The target is an Activator of Hsp90 ATPase homologue 1/2-like C-terminal domain-containing protein from Flavobacterium, and the sequence used here may be a single domain of it.

Target sequence: MITVQNTIHASIDKVWDFWTLPEHIKKWNIAIDDWFTQEVDNDLSEGGKFKYKMSKKDGSLSFDFEGIYTKVENLSLIEYRLDDNRTGKVSFEHNGNTVKITETFEPTKQDSESMQEKWCQTVIDNLKKYVENN

The site combines strands, a helix and nearby loops, with aromatic and aliphatic side chains lying among charged ones. The binder is a 119-residue nanobody.

Starting sequence: EVQLVESGGGLVQPGGSLTLSCAASGFTLDFRVAAWYRQAPGKKRELVAGILISIIATYMDSVKGRFTISRDNAKNSVYLQMNSLRAEDTAVYYCATEDLLDKGAEPVWGQGTLVTVSS

A model of the two together, with the target as the first chain:
Amino acid sequence: MITVQNTIHASIDKVWDFWTLPEHIKKWNIAIDDWFTQEVDNDLSEGGKFKYKMSKKDGSLSFDFEGIYTKVENLSLIEYRLDDNRTGKVSFEHNGNTVKITETFEPTKQDSESMQEKWCQTVIDNLKKYVENN
Amino acid sequence: EVQLVESGGGLVQPGGSLTLSCAASGFTLDFRVAAWYRQAPGKKRELVAGILISIIATYMDSVKGRFTISRDNAKNSVYLQMNSLRAEDTAVYYCATEDLLDKGAEPVWGQGTLVTVSS
Repeated sequence: MITVQNTIHASIDKVWDFWTLPEHIKKWNIAIDDWFTQEVDNDLSEGGKFKYKMSKKDGSLSFDFEGIYTKVENLSLIEYRLDDNRTGKVSFEHNGNTVKITETFEPTKQDSESMQEKWCQTVIDNLKKYVENN
Repeated sequence: EVQLVESGGGLVQPGGSLTLSCAASGFTLDFRVAAWYRQAPGKKRELVAGILISIIATYMDSVKGRFTISRDNAKNSVYLQMNSLRAEDTAVYYCATEDLLDKGAEPVWGQGTLVTVSS
């Protein structure tokens, strides 16, 4: 299991909305400069599906990141399963205007764990930056 | 020296299979997108398959279900498993990688490997 985390200086309601609403996901779910999240479908419920279309800005490549939610506890916990059956969870611990977001997930064996950790940490860091500046 | 070297091309009958390999040297595949392209004579180069991380891959429509892209970062290599080959799959196949964090970096390309599908 790989764990990434950050502390976001904002209310839990704002952090939750920015994590879960497609209009916000498209802004922060970007790990690399020449890419953008083109489309987001997000049915945030137990058994609901999500799909993030990540596209290169020059149009040459596009990838879909997909899965299903296995548990959703409002303002607190999201658990998911990816198309290859690997699992992950996102927890939200809050105190006043501070939220600690923690994502724990199963790594692939075929990719460097340090690469997977750095990728996911970059995405969480982008969320923090986006939430705190908007 | 930064290099990508493709191998595994050859002559195969329709319905046959080939595995293409792409070995990186002088750099690691960490934080890189990898892709296979192909170019048939008289046609423009087209994307065949791309892989962002081992679980996120994309394919052109005509190869979906027949081709599988994979990567093994421990072996610093990218693979294309090609099954149920057809005459229209005949082309030179190129491996390419791009750095995910260095904007403006040029892609690294291999020299190509020829795949001929002929009855």

Numbering runs sequentially along each chain and follows no antibody scheme. All structures and binding effects below are predictions from scoring modelled interfaces, and none is measured.

At the start, the nanobody's CDR1 and CDR2 loops both reach target Phe63 on a strand and Met115 on the helix, while CDR3 forms salt bridges with target Asp33 and Lys56. Each variant is built on the baseline, the best design up to that point, and compared with it. Mutations are always in the binder.

Gly50Val adds a branched side chain at a CDR2 position that only grazes target Leu61 and Phe63. The variant scores far below the baseline and cannot be placed reliably on the target. Glycine may leave room that the two surfaces need to meet, so even a residue with little contact can matter.

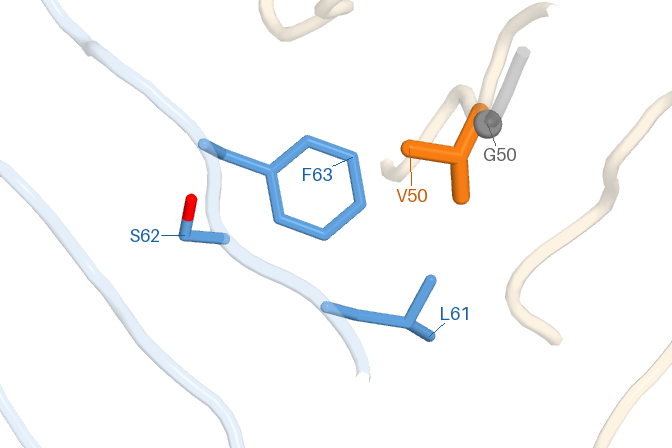
Gly50Val is shown near target Leu61, Ser62 and Phe63, with the old residue in gray, the new one in orange and target residues in blue. These views use one predicted model apiece and draw its polar contacts as dashes; some don't hold up in repeat predictions, and the text doesn't count them.

Ile53Tyr replaces a CDR2 residue resting on target Met115. Predicted affinity is essentially unchanged, and isoleucine stays. The tyrosine lies against target Asp111 and Trp119, and binder Leu52 picks up target Phe65, but binder Arg71 loses its salt bridge to Asp111. The gains and losses plausibly cancel.

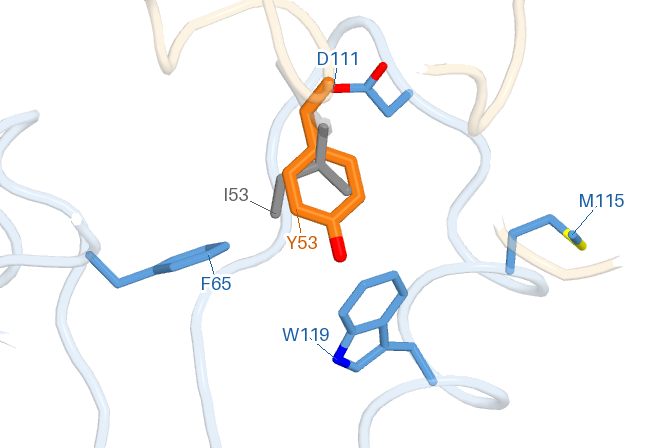
Ile53Tyr is shown with target Phe65, Asp111, Met115 and Trp119.

Val33Arg + Leu100Tyr + Lys103Asp alters two loops. In CDR1, Val33 touches target Trp35 and Phe63. In CDR3, Leu100 touches target Ile32 and Trp119, and Lys103 pairs with target Asp33. The combination is far inferior by the score and yields no dependable complex. A charge among aromatic rings, a bulkier side chain and an acid facing another acid are all possible causes, which this variant cannot separate.

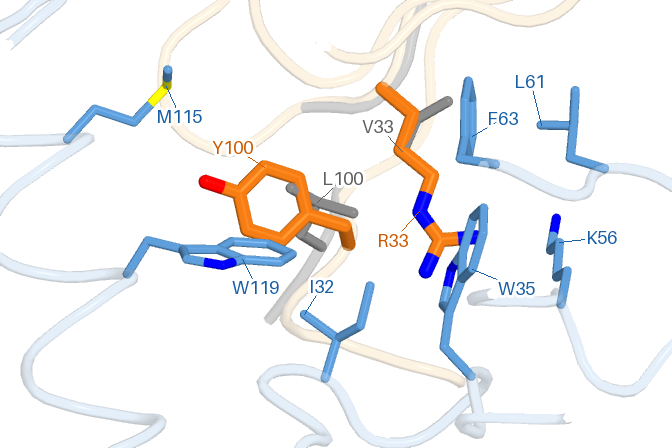
Leu100Tyr and Val33Arg are laid onto the baseline pose near target Ile32, Trp35, Phe63 and Trp119.

Phe31Tyr adds a hydroxyl to the CDR1 ring lying against target Met115 and Lys118. It scores about level with the baseline and is not kept. The ring retains both contacts and gains a hydrogen bond to the Met115 backbone. Such a bond may add little because both partners could otherwise bond to water.

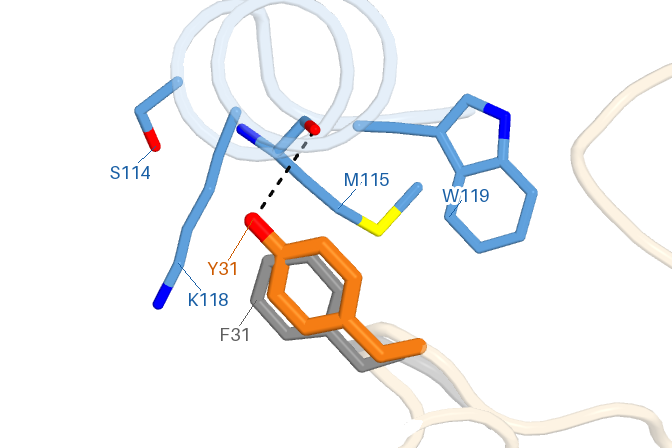
Phe31Tyr is shown beside target Met115, Lys118 and Trp119.

Ile53His + Ile55Val + Thr58Glu changes three CDR2 residues. Ile53 contacts target Met115, Ile55 contacts target Asp84 and Arg86, and Thr58 touches target Phe63 while hydrogen-bonding to the Ser62 backbone. Predicted affinity falls sharply, and the binding geometry becomes uncertain. Losing the hydroxyl at 58 could contribute, although no single mutation can be blamed.

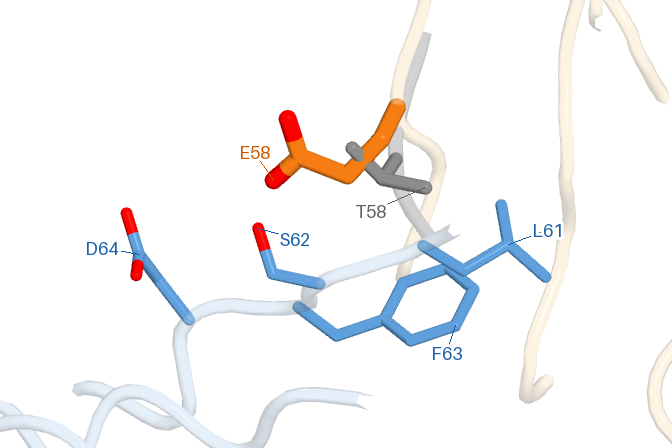
Thr58Glu is shown along target Leu61, Ser62, Phe63 and Asp64.

Leu52Val shortens a CDR2 side chain that touches both target Phe63 and Trp119. The modelled interaction gets much weaker, with no trustworthy arrangement to inspect. Valine is also hydrophobic, but it branches closer to the backbone and probably cannot fill the space between the strand and the helix.

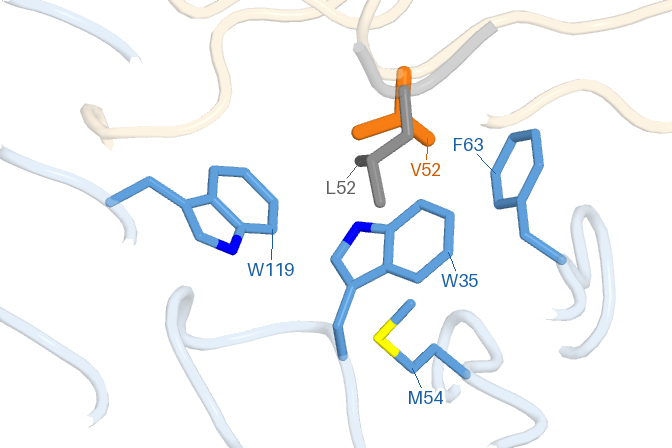
Leu52Val is shown among target Trp35, Met54, Phe63 and Trp119.

Ser54Leu removes a CDR2 hydroxyl that hydrogen-bonds to target Thr108 and Asp111. Predicted affinity rises greatly, and the variant becomes the baseline. Leu54 rests against target Gln116, while its backbone keeps a hydrogen bond to Asp111 and adds one to target Arg86. Other contacts adjust: binder Asp30 reaches target Met115, and binder Ile55 leaves target Asp84 and meets Gln110. Filling this space with a larger nonpolar group appears to be worth more than the serine's polar bonds.

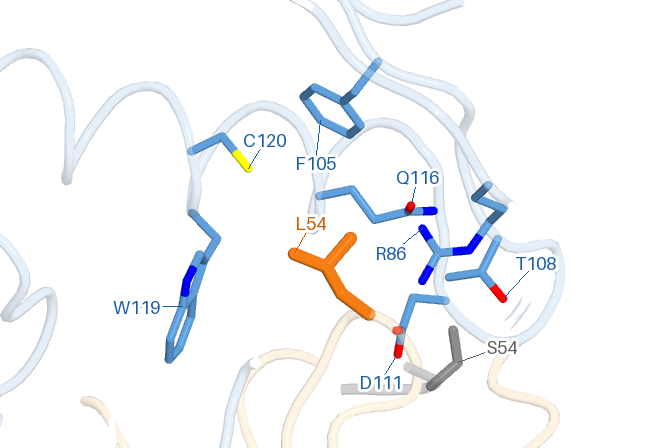
Ser54Leu is shown near target Arg86, Thr108, Asp111 and Gln116, with the old binder laid onto the new pose.

Ile53Arg changes a residue that, in this baseline, lies against target Met115 and Trp119. The variant scores far lower and has no well-defined placement. Since tyrosine is tolerated here in the starting design, charge on a nonpolar patch seems a likelier problem than size alone.

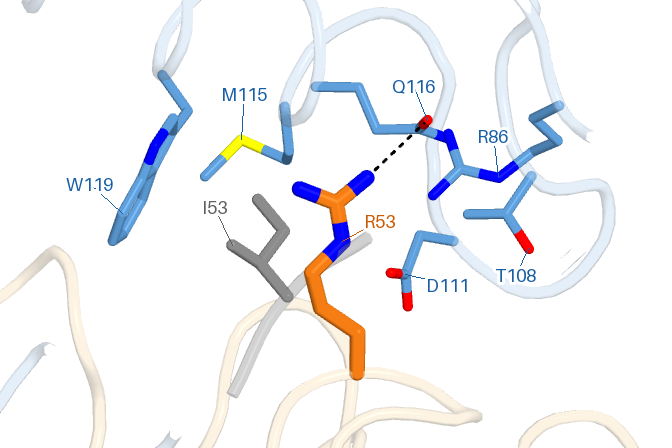
Ile53Arg is shown with target Asp111, Met115, Gln116 and Trp119.

Ile51Arg + Ile53Trp + Lys103Asn spans CDR2 and CDR3. Ile51 only brushes target Phe63 and Gln110, Ile53 sits on Met115 and Trp119, and Lys103 touches target Asp34 and forms the salt bridge to Asp33. By the score this variant is much inferior, and its position on the target is unresolved. A disturbed CDR2, crowding at 53 or the lost charge pair could each be responsible.

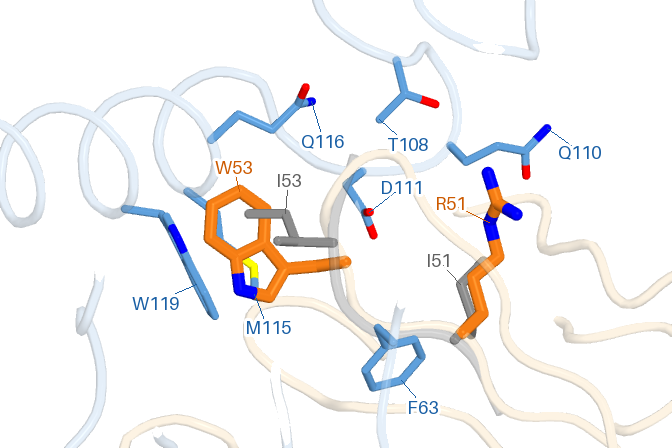
Ile53Trp and Ile51Arg are shown with target Phe63, Gln110, Met115 and Trp119.

Thr58Leu replaces the residue that bonds to the target Ser62 backbone and touches Phe63. Predicted affinity drops steeply, and no reliable complex emerges. Leucine's side chain is larger and cannot form that hydrogen bond, which suggests that this spot calls for something small and polar.

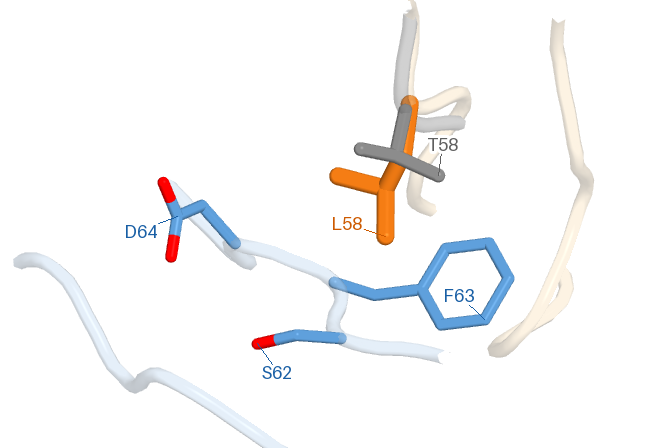
Thr58Leu is laid onto the baseline pose beside target Ser62, Phe63 and Asp64.

Ile56Gln puts an amide in place of a CDR2 side chain nestled against target Met54, Phe63 and Phe65. The modelled interaction weakens greatly. Glutamine leaves that cluster for target Asp84, and binder Leu54 loses its backbone bond to target Asp111. The cluster apparently needs a nonpolar partner.

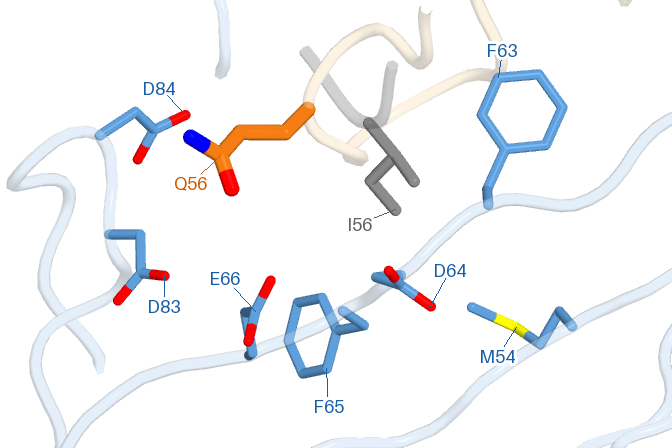
Ile56Gln is shown with target Met54, Phe63, Phe65 and Asp84.

Ile55Arg introduces a charge at the neighbouring position, where isoleucine touches target Thr108 and Gln110. It scores above the baseline and is carried forward alongside Leu54. Arginine keeps both contacts and reaches target Asp84 to form a salt bridge. That pairing may explain the gain, or isoleucine may simply be a poor match for these polar surroundings.

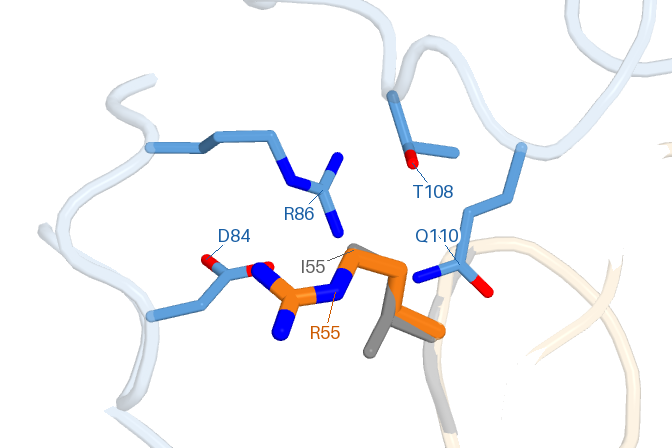
Ile55Arg is shown with target Asp84, Arg86, Thr108 and Gln110.

Asp30Arg reverses the charge of a CDR1 residue touching target Met115. The variant scores far below the baseline. Arginine still touches Met115, binder Leu52 gains contact with target Trp119, and binder Asn73 loses contact with target Asp111. These modest changes do not explain so large a drop.

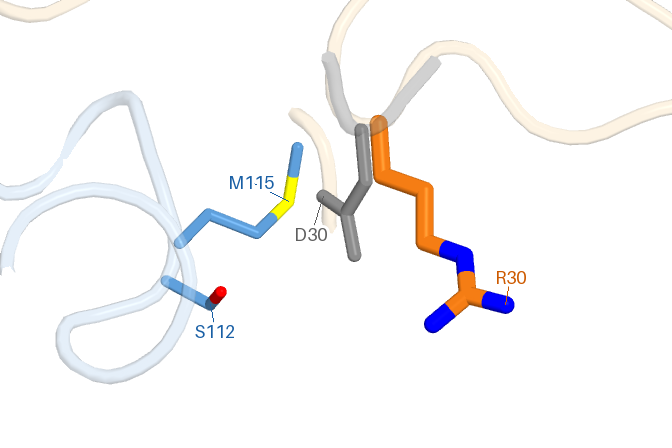
Asp30Arg is shown near target Ser112 and Met115.

Thr58Ser removes a methyl group from the residue facing target Ser62 and Phe63. Predicted affinity holds about steady, so the baseline keeps threonine. Serine preserves both the hydrogen bond and the Phe63 contact. Set beside Thr58Leu, this suggests that a compact hydroxyl-bearing side chain matters and the methyl is dispensable.

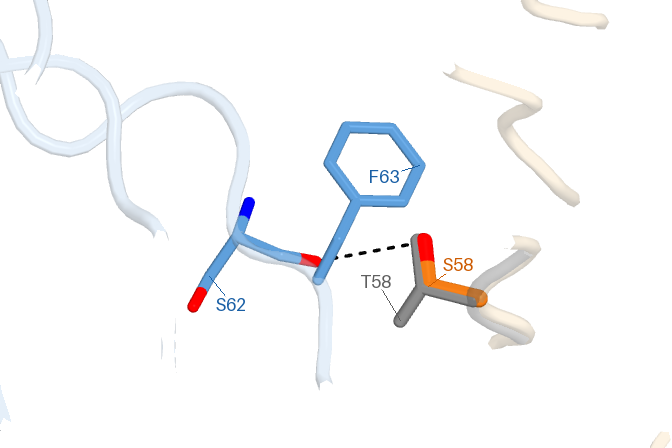
Thr58Ser is shown beside target Ser62 and Phe63.

Leu54Asp places an acid where leucine touches target Gln116 and makes backbone bonds to Arg86 and Asp111. The modelled interaction becomes much weaker. Aspartate forms a salt bridge with target Arg86, but the nanobody shifts: its Asp30 leaves target Met115 and approaches the like-charged Asp111, and its Phe31 loses target Lys118. A new charge pair apparently cannot repay the lost nonpolar fit.

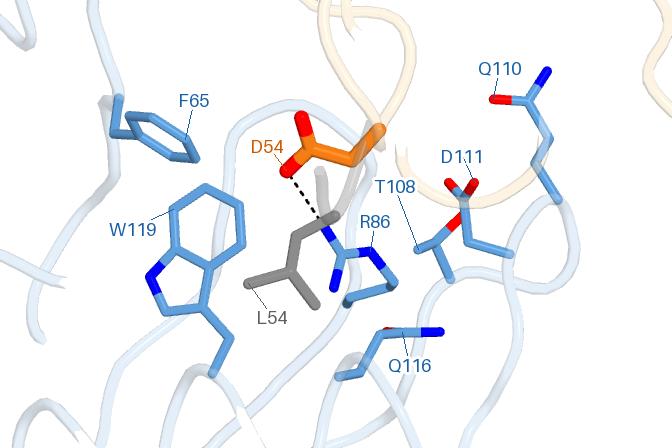
Leu54Asp is shown with target Arg86, Thr108, Asp111 and Gln116.

Arg55Ala + Thr58Ser + Asp102Ile changes CDR2 and CDR3 together. Arg55 pairs with target Asp84 and touches Thr108 and Gln110, Thr58 meets target Ser62 and Phe63, and Asp102 has no consistent partner. The variant is superior by the score and becomes the baseline. Ala55 retains only the Thr108 contact, Ser58 behaves like threonine, and Ile102 just skims target Asp34. Binder Leu54 now reaches target Cys120, and the backbone of binder Gly104 bonds to Asp34. The Asp84 salt bridge is thus dispensable in this combination. Because Thr58Ser alone is neutral, the gain probably involves position 55, position 102 or both.

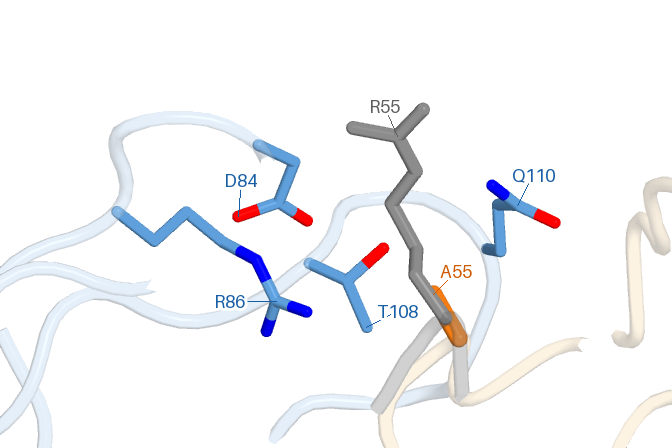
Arg55Ala is shown with target Asp84, Arg86, Thr108 and Gln110.

The best design overall carries Ser54Leu + Ile55Ala + Thr58Ser + Asp102Ile relative to the start. It scores far above the starting nanobody, and its interface is predicted with confidence.

Final sequence: EVQLVESGGGLVQPGGSLTLSCAASGFTLDFRVAAWYRQAPGKKRELVAGILILAIASYMDSVKGRFTISRDNAKNSVYLQMNSLRAEDTAVYYCATEDLLIKGAEPVWGQGTLVTVSS

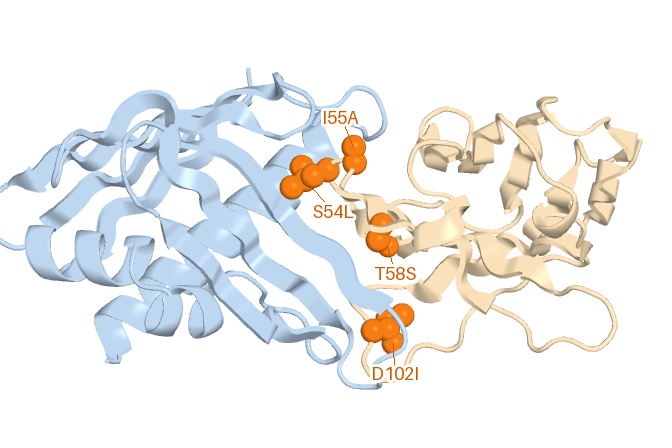
The whole final complex is shown with the target in pale blue, the binder in pale orange and side chains that differ from the start as orange spheres.

Against this target, the predictions favor a largely nonpolar CDR2 spanning the strands and the helix. Leucine at binder position 54, against target Gln116 and Cys120, is clearly preferred to serine or aspartate. Binder Leu52 and Ile56 cover the patch around target Phe63, and position 53 suits an uncharged residue such as isoleucine or tyrosine near target Trp119. Position 50 favors glycine over valine, and 58 favors serine or threonine for the bond to the target Ser62 backbone. Position 55 is more permissive, accepting arginine or, in combination, alanine.

Around this core, the favored designs keep an aromatic ring at binder position 31, nonpolar residues at 33 and 100, and salt bridges from binder Arg71 and Glu98 to target Asp111 and Lys56, although those bridging residues are never mutated. The predictions argue against arginine at 30 or 53, a shorter side chain at 52, an acid at 54, a polar amide at 56, and added bulk at 50 or 58.